# Shaping a helical minibinder against ATP synthase subunit delta

The starting design is a 68-residue minibinder that lays two helices against ATP synthase subunit delta from an unclassified Alkalinema. The target sequence may represent just one domain of that protein.

Target: MQGNKILDTKVLDPYAQALLALAQSSNLVEAFGDDARLISETVNSSEELQTFLESPFSGDEAKKNVLKQLFGGKIQPFMENFLMLLVDRRRIMFLAGICQQYQVLMRKLKGIVLAEVRSVVELTDAQKDQIKQRVQAVTNANEVEIESEIDPSLIGGVVIKAGSQVIDASLKGQLRQISLRLAGLG

Starting binder: MSEEEEKEEKKELKKIYKEMKQDAQELLEEYKKSGGGKDPEERKKKKQMYKLLKALAKYLDKELEELD

All the structures here are predicted, and every verdict on binding is computed from them rather than measured.

The binder's first helix runs L13, I16, Y17 and M20 along the target's helical stretch from L7 to Y15, with Y17 hydrogen bonding to the backbone of target K10. Further along, binder D23 forms salt bridges with target R89 and R91, and binder E26 also pairs with R89.

The second helix places L52 among the target's A18, L19, F78 and F82, with binder K45, Q48, M49 and K51 nearby. Binder L56, Y59 and L60 gather around target P14, and binder E63 lies near target D13. Each mutant is made from the running best, initially this design, and compared with it.

## 1. Position 45

Carrying K to V at position 45, the binder forms an interaction with the target that is predicted to roughly match that of the running best. The lysine rests against target N81, and the valine keeps that contact while also reaching target P77. A small nonpolar side chain is a reasonable neighbor for proline, but the added contact brings no clear benefit, and the swap is not kept.

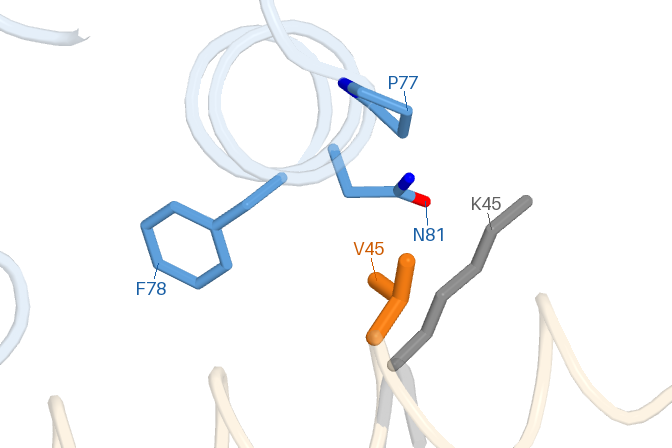
K to V at binder position 45 near target P77, F78 and N81, with the old side chain in gray, the new one in orange and target residues in blue. Dashes in these pictures mark polar contacts in a single prediction; the text counts only contacts that most of the models share.

## 2. Position 56

Here L to V at position 56 lowers predicted binding sharply. The leucine, in the second helix, spans target P14 and Y15, whereas the valine touches only Y15. Valine is a carbon shorter and branches right beside the backbone, so it probably cannot cover both rings, and it is less comfortable in a helix. Small shifts in neighboring contacts do not compensate, and leucine stays.

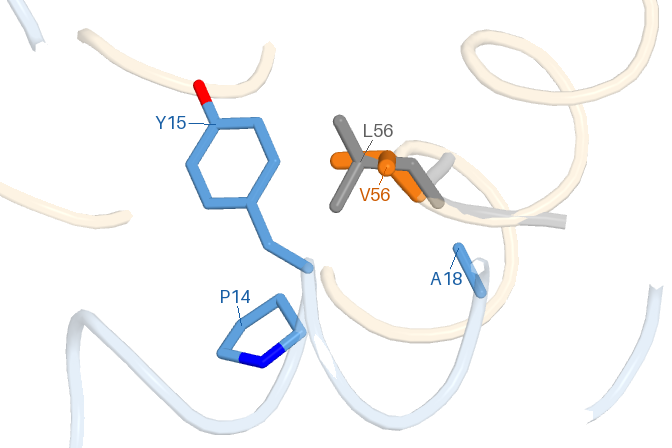
L to V at binder position 56, with target P14, Y15 and A18.

## 3. Position 52

Following L to I at position 52, the modelled complex shows severely impaired binding. The leucine sits in the hydrophobic pocket formed by target A18, L19, F78 and F82. Isoleucine keeps only F82 of these and meets target L22 and N81 instead. Binder Q48 gains a hydrogen bond to target N81, but binder I16 loses target V11 and the binder's E26 salt bridge disappears.

The two side chains are isomers, so the likely problem is shape: branching at the beta carbon seems to seat the residue differently and disturb the wider interface. The swap is dropped.

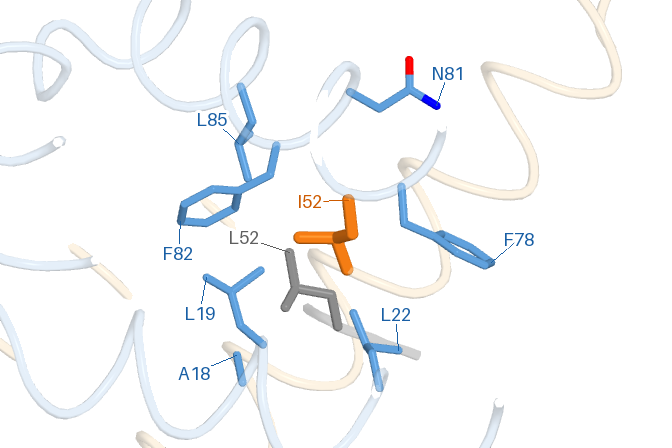
L to I at binder position 52, with target A18, L19, L22, F78, N81, F82 and L85.

## 4. Position 60

Relative to the running best, L to R at position 60 seems to strongly disfavor complex formation in the prediction. The leucine lies against target P14, but the mutant cannot be placed on the target with confidence, so there are no new contacts to read. A long, charged side chain may simply be a poor substitute for a nonpolar cover over proline. The starting design remains the running best.

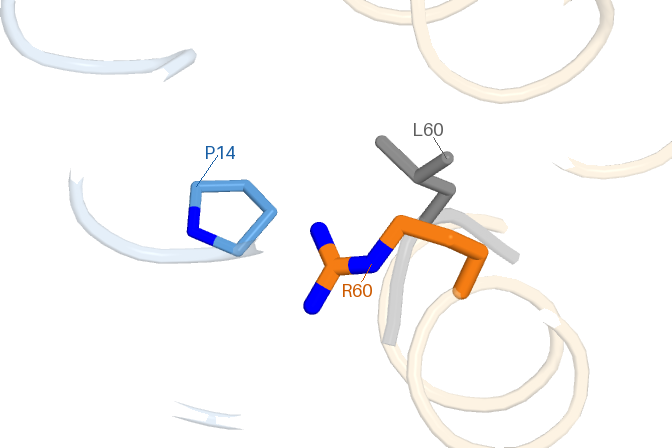
L to R at binder position 60, with target P14.

## 5. Position 63

Carrying E to Y at position 63, the binder is predicted to bind more strongly than the running best. The glutamate, near the end of the second helix, puts a negative charge beside the equally negative target D13. Tyrosine removes that charge, hydrogen bonds to D13 and packs against both D13 and P14.

Relief of repulsion and the new contacts plausibly both help, though this swap cannot separate them. The gain comes even though binder E26 loses its salt bridge and binder Y59 leaves target P14. This mutant becomes the running best.

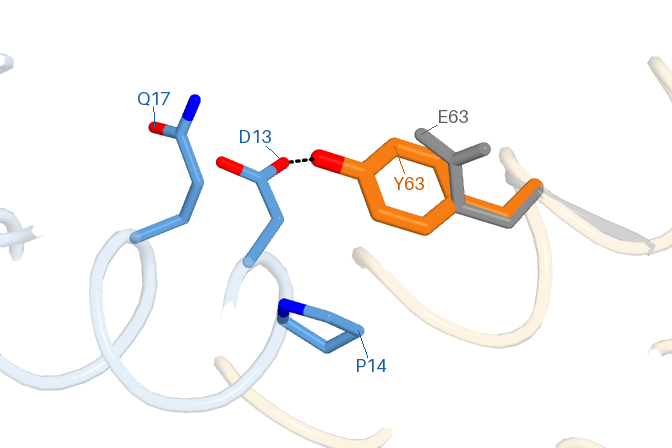
E to Y at binder position 63, with target D13, P14 and Q17.

## 6. Position 45

Here K to V at position 45, now alongside Y63, keeps predicted binding about steady. Lysine and valine both touch target N81, and this time the valine does not pick up P77. The position appears indifferent to the choice between a long, charged residue and a short, nonpolar one. The running best keeps its lysine.

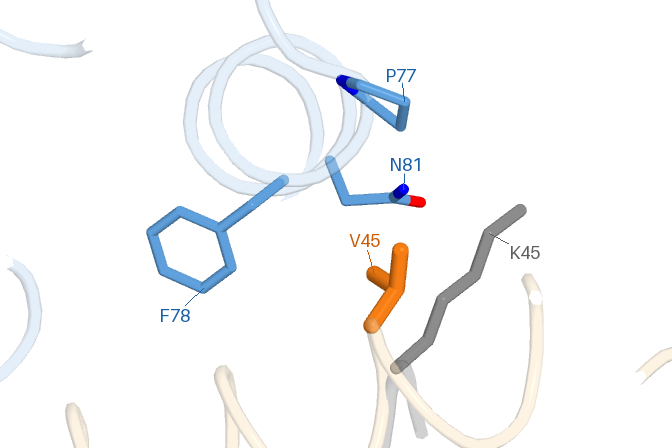
K to V at binder position 45, with target P77, F78 and N81.

## 7. Positions 23 and 27

Following D to H at position 23 and L to M at position 27, the complex shows impaired binding in the model. Both lie in the first helix. The aspartate pairs with target R89 and R91, while histidine, which lacks the negative charge, only grazes them. Methionine keeps the leucine's contact with R89 and adds target L85.

The lost salt bridges are the natural suspect, but the swaps come together and neither can be blamed alone. Both are discarded.

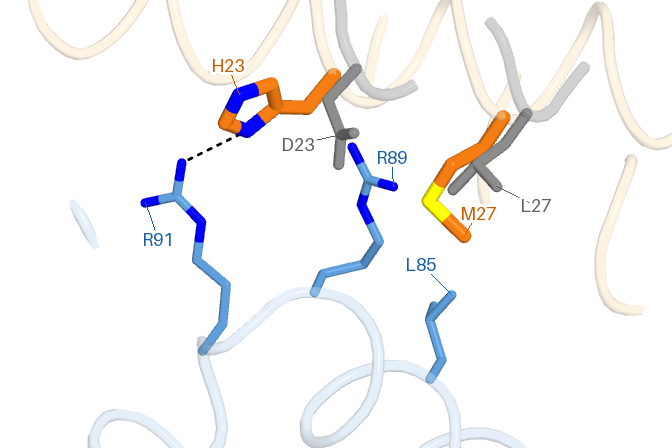
D to H at binder position 23 and L to M at 27, with target L85, R89 and R91.

## 8. Position 48

Relative to the running best, Q to L at position 48 seems to leave predicted complex formation essentially unaffected. The glutamine lies against target L22 and F78, and the leucine retains only F78. Any benefit from a more hydrophobic side chain may be offset by the lost reach to L22. Glutamine stays.

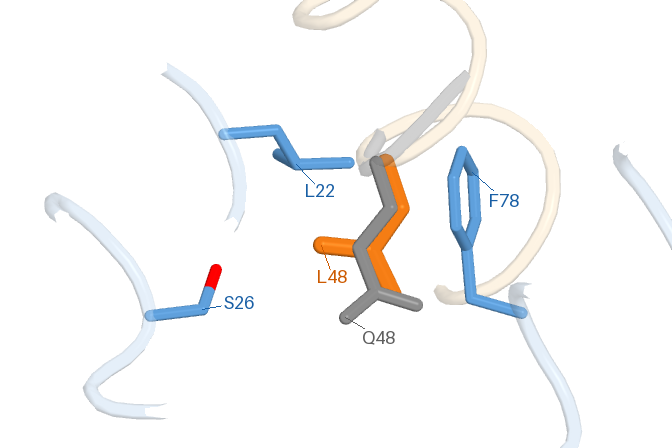
Q to L at binder position 48, with target L22, S26 and F78.

## 9. Positions 12 and 13

Carrying E to M at position 12 and L to M at position 13, the binder forms an interaction that is computed to be weaker than that of the running best. These first-helix residues keep their partners: target L7 for position 12, and target L7 and K10 for position 13. The local contacts therefore do not explain the decline.

Farther away, binder M20 loses target V11 and binder Q48 loses target L22, which may reflect a small shift in how the binder sits. Neither swap is carried forward.

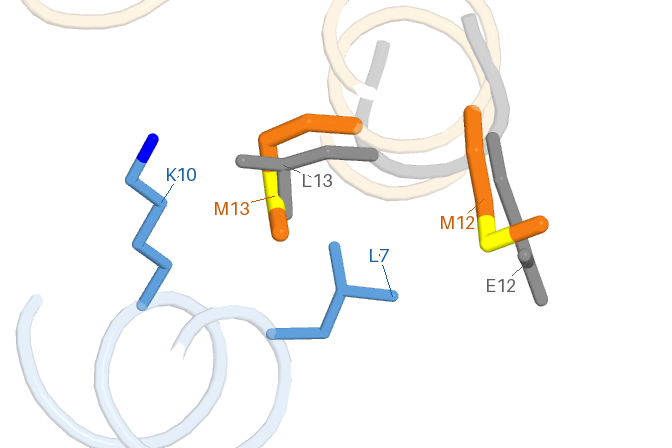
E to M at binder position 12 and L to M at 13, with target L7 and K10.

## 10. Positions 53 and 59

Here L to Y at position 53 together with Y to N at position 59 lowers predicted binding by a wide margin. At 53, the leucine only brushes target L85, and the tyrosine packs against it. At 59, the original tyrosine lies along target Q17 and hydrogen bonds to it. Asparagine gives that up to contact target P14 and bond to its backbone.

Binder E26 even regains its salt bridge, so new contacts clearly do not guarantee a better prediction. Losing the ring at 59 could be costly, as could the extra bulk at 53. The pair is dropped.

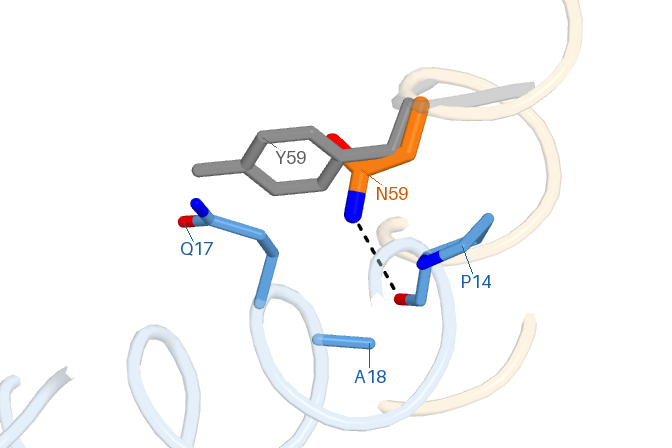
Y to N at binder position 59, with target P14, Q17 and A18.

## 11. Position 52

Following L to F at position 52, the predicted complex shows improved binding. Phenylalanine touches the same target residues as leucine, namely A18, L19, F78 and F82, so the list of partners does not account for the gain. The larger ring probably fills the pocket more completely and suits its aromatic walls. Like leucine, and unlike isoleucine, it is also unbranched at the beta carbon. F52 joins Y63 in the running best.

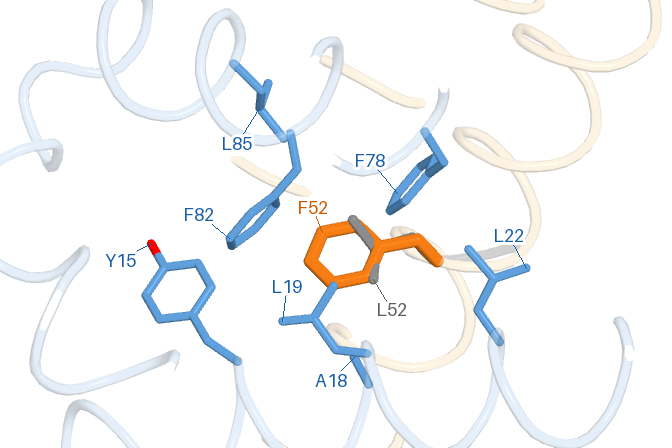
L to F at binder position 52, with target Y15, A18, L19, L22, F78, F82 and L85.

## 12. Positions 9 and 45

Relative to the running best, E to M at position 9 combined with K to V at position 45 seems to favor complex formation in the model. Early in the first helix, the glutamate touches target L7, and methionine extends that contact to target I6, a sensible match of nonpolar side chains. At 45, the lysine now only skims target P77 and N81, whereas valine settles against both.

Since V45 alone made little difference in earlier backgrounds, it is tempting to credit M9. However, M9 is never tested alone, and valine might behave differently now that F52 is present. Both swaps enter the running best.

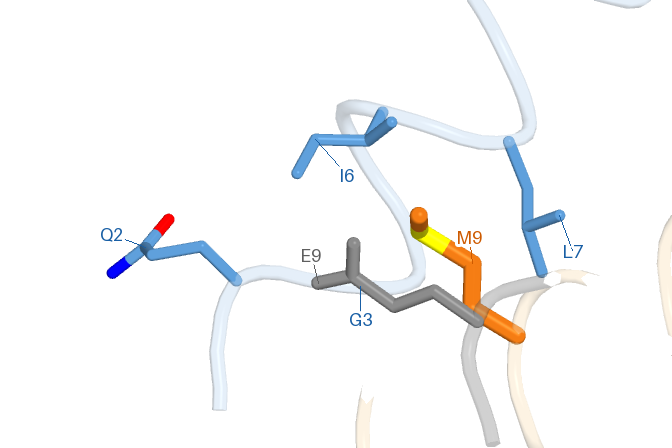
E to M at binder position 9, with target Q2, G3, I6 and L7.

## 13. Positions 55 and 59

Carrying A to Q at position 55 and Y to P at position 59, the binder is expected to hold the target more weakly than the running best does. Glutamine keeps the alanine's contact with target A18 and adds A21. Proline gives up the tyrosine's packing and hydrogen bond with target Q17 and finds no stable partner. Binder Y63 also loses its hydrogen bond to target D13.

Proline lacks a backbone amide hydrogen and may distort the second helix, which would explain an effect a turn away. Still, its role is not isolated from that of Q55. Neither swap is kept.

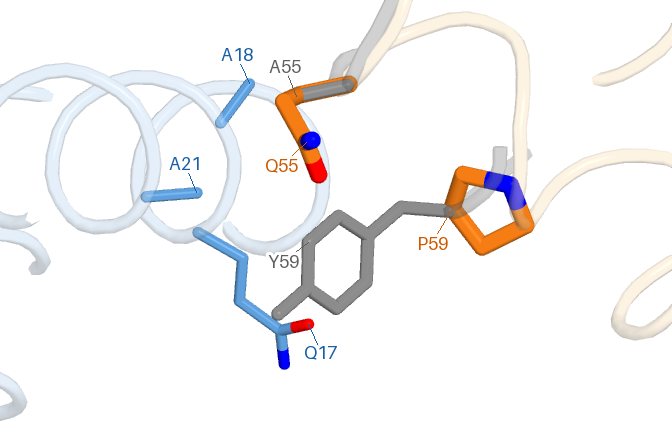
A to Q at binder position 55 and Y to P at 59, with target Q17, A18 and A21.

## 14. Position 51

Here K to Q at position 51 leaves predicted binding about where it was. Both side chains lean on target L22, presumably through their methylene groups, so the charge at the tip seems to matter little. The running best is unchanged.

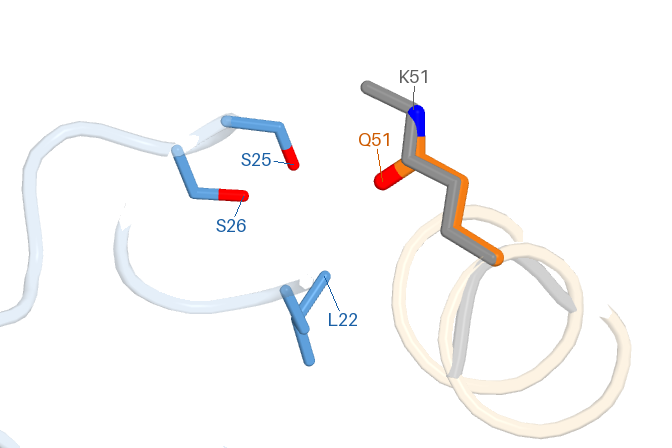
K to Q at binder position 51, with target L22, S25 and S26.

## 15. Position 52

Following F to T at position 52, the complex shows impaired binding in the prediction. Threonine still touches target A18 and F78 but loses the phenylalanine's contacts with L19 and F82, and binder L56 slips off target A18. Small, polar and beta-branched, threonine probably leaves the hydrophobic pocket underfilled. Phenylalanine stays.

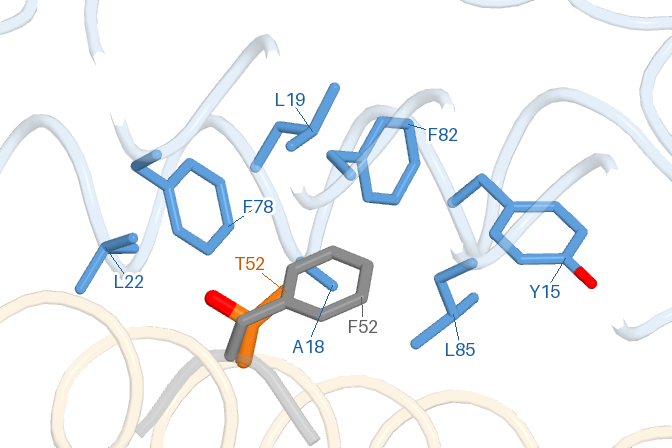
F to T at binder position 52, with target Y15, A18, L19, L22, F78, F82 and L85.

## The overall best design

The best design is mutant 12, which carries E to M at position 9, K to V at 45, L to F at 52 and E to Y at 63. It is predicted to bind far better than the starting design, and its interface is modelled with confidence.

Final binder: MSEEEEKEMKKELKKIYKEMKQDAQELLEEYKKSGGGKDPEERKVKKQMYKFLKALAKYLDKYLEELD

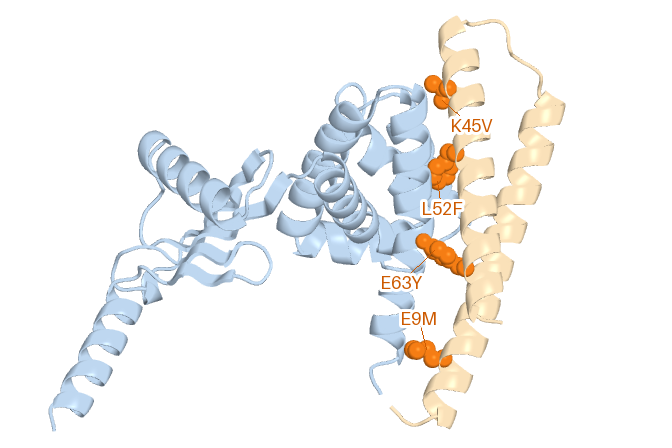
The whole final complex, with the target in pale blue, the binder in pale orange and the side chains that differ from the start as orange spheres.

## What this target wants from a binder

The predictions favor a large hydrophobic side chain at binder position 52, in the pocket of target A18, L19, F78 and F82, with phenylalanine the best of those tried. Around target P14 and Y15 they favor leucine at binder positions 56 and 60. Beside target D13 they prefer tyrosine at 63, which can both pack and donate a hydrogen bond.

Less directly, because the evidence comes from paired swaps, they favor binder Y59 against target Q17, binder D23 facing target R89 and R91, and binder M9, in company with V45, against target I6 and L7. Binder L13, I16, Y17 and M20 line the first helix's contact face throughout most of the run, but none is tested alone. Positions 45, 48 and 51 tolerate the single swaps tried.

The predictions argue against beta-branched residues at 52 and 56, arginine at 60, a negative charge beside target D13 and, probably, proline within the second helix. Overall, they favor side chains whose shape and charge suit the target surface over those that merely add a contact.